A tryptophan, lying next to a cysteine in a loop, is the most distinctive residue on this face of the target, a DUF4920 domain-containing protein from unclassified Fluviicola.

Target sequence: MKKYMIAFAVAAIAIACSAPESDSVQDEKEKLGKSYGPVKVDVSKAISVADMLKDFEGKEGEVEYTIEADISEVCSKAGCWINIDKGNGDTFMVRFKDHFTIPPKTEVGTGAYLHGVAFMDTIPVADLQHFAEDAGKSEEEIAAITEPEFEINFIADGITLKK

Starting binder, a helical minibinder of 85 residues: DDKEKKKLKKISIIKKYFKKMQEYFESEEMQDLMEQLEKIFKDRKAGSKKRAKRLVRRLYRIVSRNGSPEQKKMFKILIRFIFRQ

In silico complex, binder last:
Amino acid sequence: MKKYMIAFAVAAIAIACSAPESDSVQDEKEKLGKSYGPVKVDVSKAISVADMLKDFEGKEGEVEYTIEADISEVCSKAGCWINIDKGNGDTFMVRFKDHFTIPPKTEVGTGAYLHGVAFMDTIPVADLQHFAEDAGKSEEEIAAITEPEFEINFIADGITLKK
Amino acid sequence: DDKEKKKLKKISIIKKYFKKMQEYFESEEMQDLMEQLEKIFKDRKAGSKKRAKRLVRRLYRIVSRNGSPEQKKMFKILIRFIFRQ
């Protein structure tokens, strides 16, 4: 009746001696390119652009985000702004805090991780109607403007390009 | 051909106008928006008009709140030139 204790002790020793080591960071480093800007992006915190847009609904002021996005356009002169894909066929502009830059020849379609702040700009109906008047729209076109426009802005203080 | 010549002349006028507008705008935000708008007119991609309209509306709000009379006048010329097409 003591045979189970001996077998148990051998099994426990074998388990203790065979702990595997894993290097879970290796794959993320192999997919990351250069980083730019004063803040290093924590890629593990990144959410999609769609999730940021949903989370930002109804919020006011500046809200901090870390996002993952595809670059749809880069400033060709100095690389001090980009456009990113919203995932719905539209894009929006990211400006870089204090005008830091990325390479202007960065390829369109390059993935990126961005850290920064989002804020909402609201264009009231009256401003849209006045703009339409200045643009030479008809009275009927002006009167058809009944809803404000909302435009999210993003100022990044860090970007890490994907390979 | 005549269509290509008209397009090149229009691009030249828009580029000269954007350069003049940039001389009136000193903020980094305004300069970035104007540069993006100029690039849209050079590249002429699908959906470019919608993007241009959004950028011009952003500029309009900035100019309307803080612009000099000269900046407002130049902006009205720009938007009529863009939106007459």

Nothing here has been tested at the bench, so all structures and effects on binding are computed. Every mutation is in the binder, and each variant is made from and compared with the incumbent, the best design so far.

Problem. Say whether K39R/R61E, in helices 2 and 3, raises predicted binding.

Solution. It doesn't; it lowers it. Neither the starting design nor this variant can be placed reliably on the target, so there are no contacts to explain the drop.

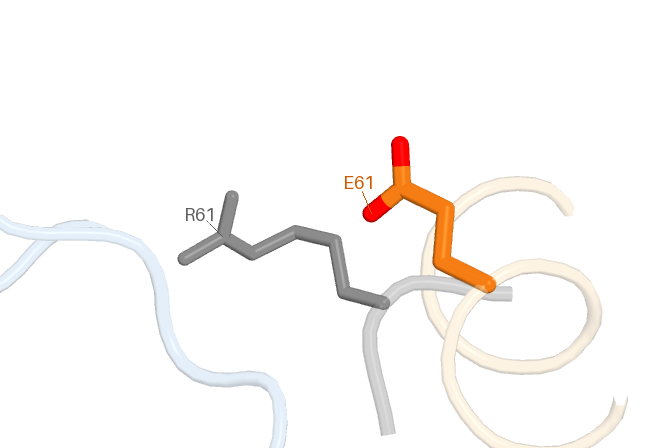
R61E, with no target residue near enough to draw; close-ups show the old side chain in gray, the new in orange and target residues in blue. Throughout, dashed lines are the polar contacts of just the one model drawn; the discussion ignores those that don't recur across predictions.

Problem. True or false: R61N/R80A, in helices 3 and 4, makes for a weaker binder in the model.

Solution. True, predicted binding weakens. Removing the arginines may reduce attraction to acidic target residues, but the placement is still too uncertain to tell.

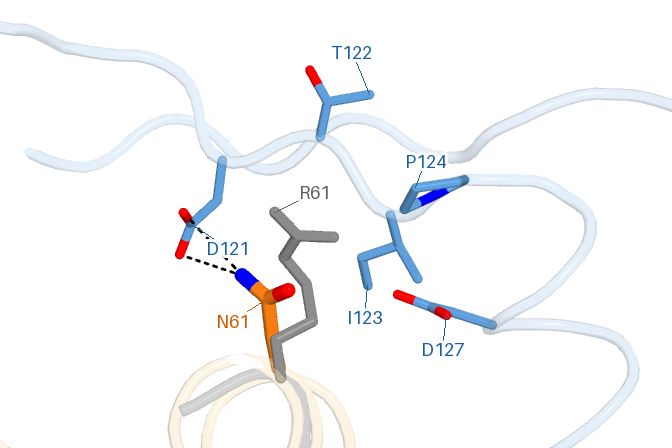
R61N with target D121, T122, I123, P124 and D127.

Problem. Would Y60H, in helix 3, help or hurt the predicted interaction?

Solution. Help. A credible complex appears, with H60 resting against target H130, F131 and D134 and hydrogen-bonding to D134. Tyrosine can donate a hydrogen bond too, so the advantage may lie in where histidine's ring holds its donor. This variant becomes the incumbent.

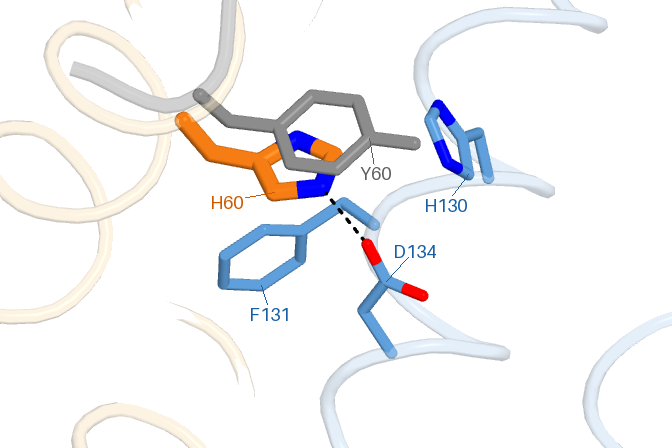
Y60H with target H130, F131 and D134.

Problem. Does E29M, in helix 2, favour or disfavour modelled binding?

Solution. Neither, it seems. E29 forms a salt bridge with target R95, whereas methionine finds no lasting partner. The binder shifts, and its R58 loses a bridge to target E151. Both ion pairs appear dispensable, and the incumbent stays.

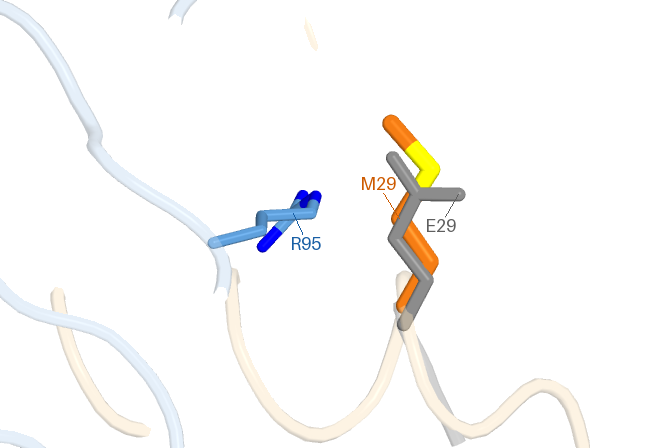
E29M with target R95.

Problem. Good or bad for predicted binding: D2S/E28D, in helices 1 and 2?

Solution. Neither good nor bad. Position 2 has no stable contact either way. D28 touches target H99, which E28 does not, while binder R58 comes near the like charge of target R95. These effects may cancel or simply be small, and neither mutation is kept.

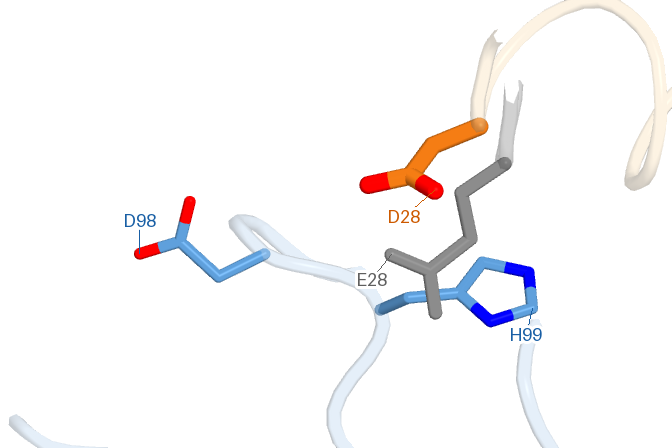
E28D with target D98 and H99.

Problem. Say whether E28Q/D32Q, both in helix 2, raises computed binding.

Solution. It doesn't; predicted binding is flat. Q28 reaches target H99, and Q32 keeps the aspartate's contact with target W81 while adding a hydrogen bond to the backbone of C80. However, binder R57 leaves target L128 and H60 stops pressing against D134, perhaps offsetting the gains. The incumbent stands.

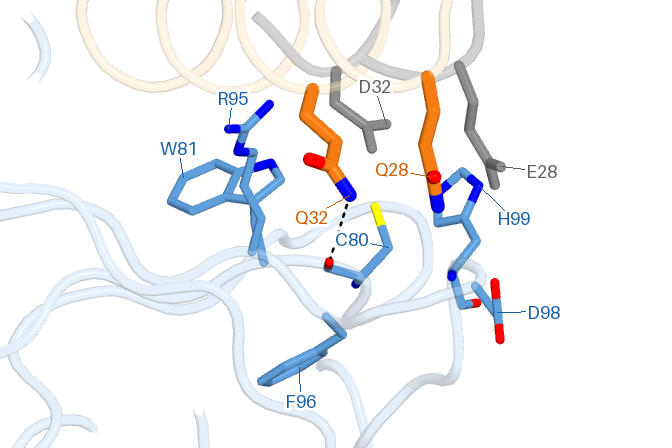
E28Q/D32Q with target C80, W81, R95 and H99.

Problem. True or false: E28K/Q31E, in helix 2, weakens predicted binding.

Solution. True, and the variant no longer docks convincingly. In the incumbent, E28 has no regular partner and Q31 hydrogen-bonds to target K77. Glutamate ought to suit a lysine neighbour, so these contacts do not explain the loss.

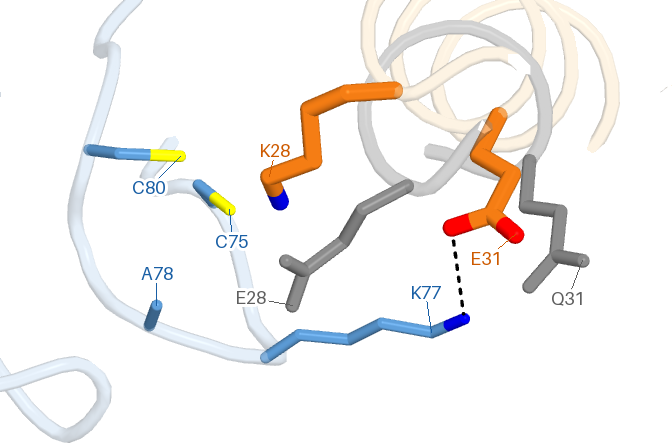
E28K/Q31E with target C75, K77, A78 and C80.

Problem. Would Q36D/I79Y, in helices 2 and 4, help or hurt the modelled interaction?

Solution. Hurt, badly, leaving no dependable complex. Q36 lies against target W81 and hydrogen-bonds to N83, while I79 sits on target F131 and A135. Aspartate may be too short and charged for the first spot, or tyrosine too bulky for the second; the pair cannot tell us which.

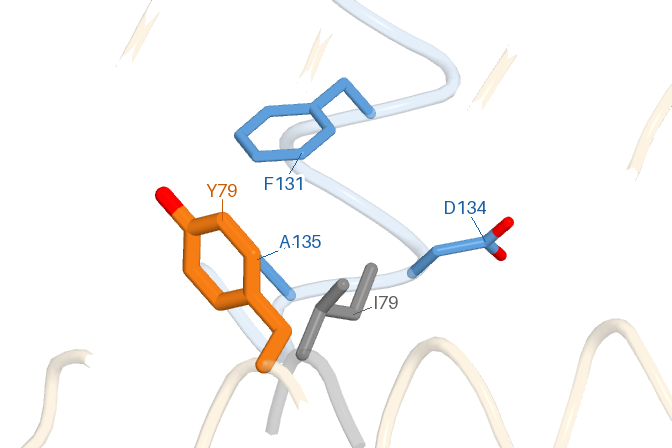
I79Y with target F131, D134 and A135.

Problem. Does E35R/R61F, in helices 2 and 3, favour or disfavour predicted binding?

Solution. Disfavours it strongly, and the placement becomes unreliable. E35 hydrogen-bonds to target S76, and R61 forms salt bridges with target D121 and D127. Phenylalanine cannot pair with those acids, though the charge reversal at 35 may also contribute.

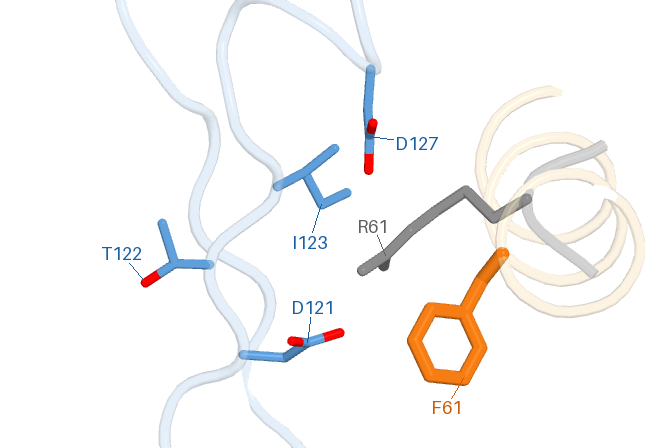
R61F with target D121, T122, I123 and D127.

Problem. Good or bad for computed binding: E28Y/H60L, in helices 2 and 3?

Solution. Very bad, with no trustworthy docking. E28 has no steady contact to lose, but H60 fits against target H130 and F131 and hydrogen-bonds to D134. Leucine has neither ring nor donor, making it the likelier cause, although E28Y is not tested alone.

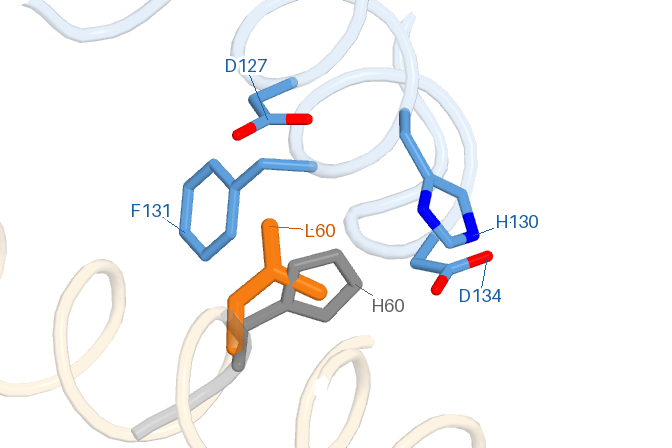
H60L with target D127, H130, F131 and D134.

Problem. Say whether G47Y/R61N, in a loop and helix 3, raises predicted binding.

Solution. It doesn't; it lowers it sharply, and the model cannot settle on a complex. G47 only grazes target G89, where tyrosine might crowd it. Neutral asparagine cannot keep the salt bridges from R61 to target D121 and D127. Every variant replacing R61 has lost ground, suggesting its charge matters, though each carries another mutation.

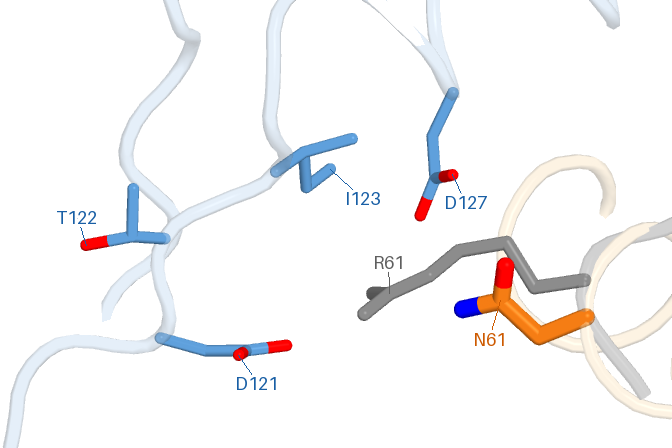
R61N with target D121, T122, I123 and D127.

Problem. True or false: R54K/V56L, both in helix 3, makes for a weaker binder in the model.

Solution. False, predicted binding strengthens. K54 keeps the salt bridge to target D90 but gives up arginine's contacts with E151 and the backbone of T91. L56, like valine, touches target F131, and its longer side chain may cover that ring better. Binder F83 also reaches target A135, while H60 eases off D134 but retains its hydrogen bond. Both mutations enter the incumbent.

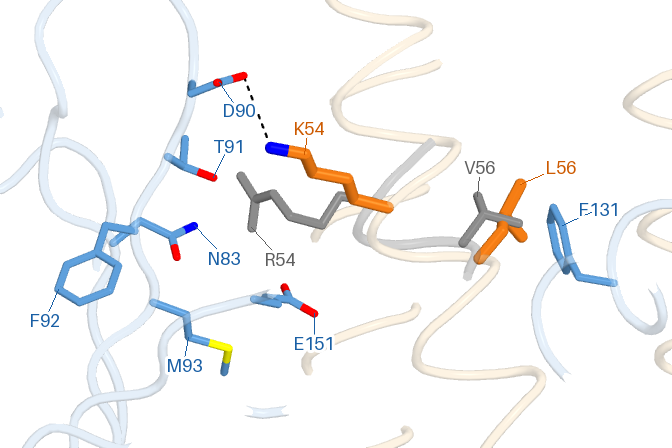
R54K/V56L with target D90, T91, F131 and E151.

Problem. Would R57I/H60W, in helix 3, help or hurt the predicted interaction?

Solution. Neither, really. I57 keeps target F131, swaps L128 for I123 and loses the salt bridge to E149. W60 preserves histidine's contacts and adds target D127; its ring NH plausibly serves D134 just as well. The binder shifts, bringing E35 against target W81 and K39 to the backbone of V74, but the incumbent remains.

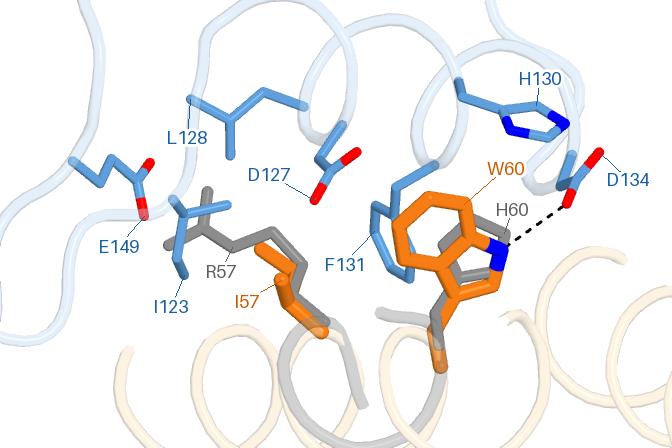
R57I/H60W with target I123, H130, F131, D134 and E149.

Problem. Does K39Q/I79L, in helices 2 and 4, favour or disfavour modelled binding?

Solution. Favours it greatly. K39 offers a salt bridge to target E73. Q39 instead hydrogen-bonds to E73, S76 and the backbone of V74 and S76, and leans on W81. An amide both donates and accepts, which probably suits this strand and loop.

L79 touches the same target residues as isoleucine: F131, D134 and A135. Elsewhere, binder E29 meets target R95 and D32 engages H99, while R58 loses its bridge to E151. The contacts point to Q39, but neither mutation is isolated, and both are carried forward.

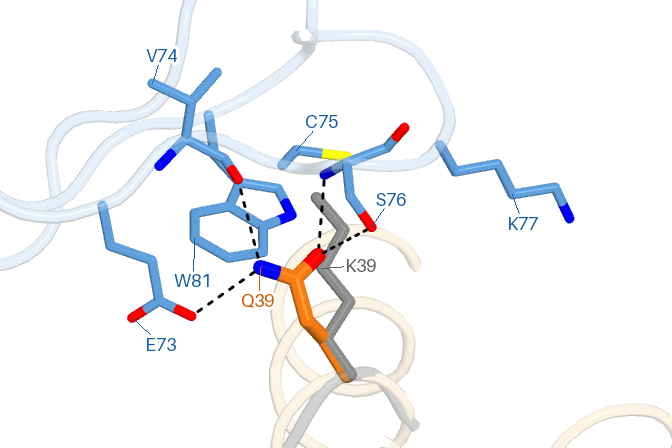
K39Q with target E73, V74, S76 and W81.

Problem. Good or bad for predicted binding: K54E/L56Q, in helix 3?

Solution. Very bad, and no reliable complex remains. In the incumbent, K54 bridges to target D90 and E151, which would likely repel glutamate. Glutamine also replaces the leucine on target F131 with a polar group. Either could account for the fall.

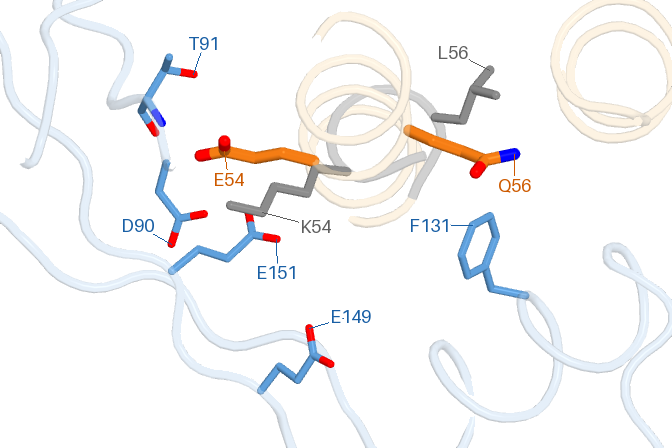
K54E/L56Q with target D90, F131 and E151.

Problem. Say whether D32L/R57E, in helices 2 and 3, raises computed binding.

Solution. It does. D32 touches target W81, pairs with R95 and hydrogen-bonds to H99. L32 gives up the polar links and nestles against W81, M93 and R95, plausibly a better match for this largely nonpolar patch. E57 keeps target F131 and adds L128, but turns a salt bridge with E149 into a like-charge encounter, so it may be merely tolerated.

Binder E28 now hydrogen-bonds to target H99, K50 pairs with D90, and K53 meets F131. Binder E29, R58 and R61 lose contacts with target R95, N153 and the T122 backbone, respectively. Both mutations join the incumbent.

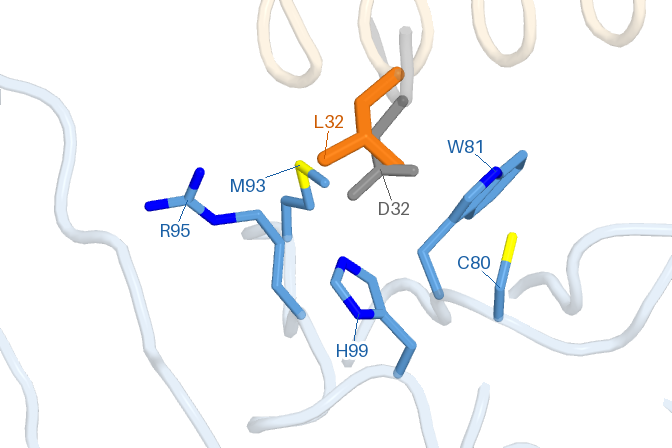
D32L with target W81, M93, R95 and H99.

Problem. True or false: Q36M/K54R, in helices 2 and 3, weakens predicted binding.

Solution. False; it barely shifts. M36 covers target W81 and M93 as glutamine does, and R54 keeps the bridges to D90 and E151. Binder R58 gains a bridge to target E151 while L32 slips off M93. Either basic residue seems to serve at 54, and the incumbent is retained.

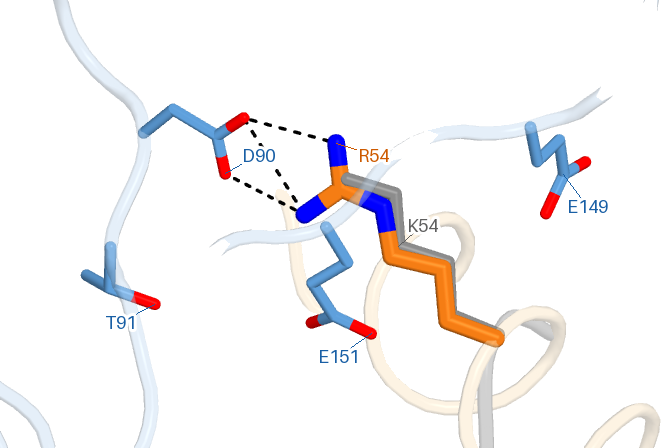
K54R with target D90, T91, E149 and E151.

Problem. Would Q31H/E35D, in helix 2, help or hurt the modelled interaction?

Solution. Neither, really. Position 31 now has no persistent contact as either residue. D35 keeps glutamate's hydrogen bond to target W81 and adds a salt bridge with K77, while binder R65 pairs with target D127. Exposed ion pairs often add little, which may apply here. The variant is not kept.

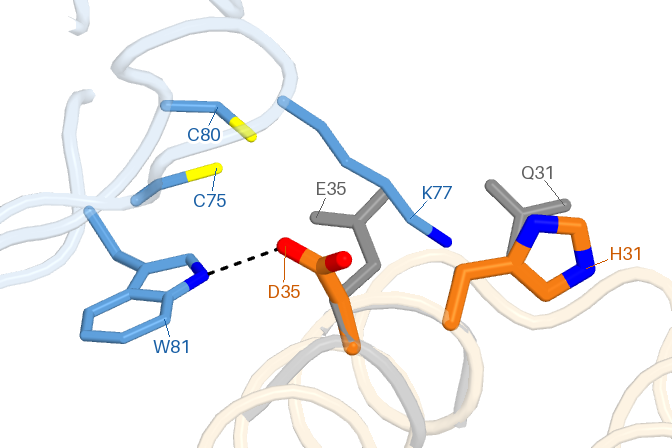
Q31H/E35D with target C75, K77, C80 and W81.

The best design overall carries D32L/K39Q/R54K/V56L/R57E/Y60H/I79L. Its predicted binding is far better than the starting design's, and its interface is modelled with confidence.

Final sequence: DDKEKKKLKKISIIKKYFKKMQEYFESEEMQLLMEQLEQIFKDRKAGSKKRAKKLLERLHRIVSRNGSPEQKKMFKILLRFIFRQ

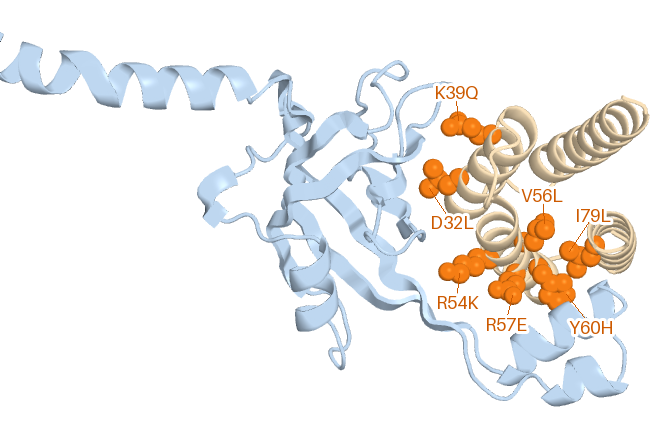
The final complex, with the target in pale blue, the binder in pale orange and side chains that differ from the start as orange spheres.

The predictions favour a binder that covers the patches around target W81 and F131. At W81 and M93, they favour leucine at binder position 32 and a long uncharged side chain, glutamine or methionine, at 36. An acid at 35 hydrogen-bonds to W81, and glutamine at 39 links to target E73, V74 and S76. Around target F131, they favour leucines at binder positions 56 and 79, alongside F83, and a ring with an NH donor at 60 for target D134. Positive side chains belong at binder position 54, facing target D90 and E151, and at 61, facing D121, with support from K50 and R58.

The predictions argue against an acid at 54 or 36, a polar residue at 56, leucine or tyrosine at 60, tyrosine at 79 and the loss of R61, although all but the comparison with Y60 rest on paired mutations. They also give little reason to chase extra salt bridges, several of which come and go with hardly any change in computed binding.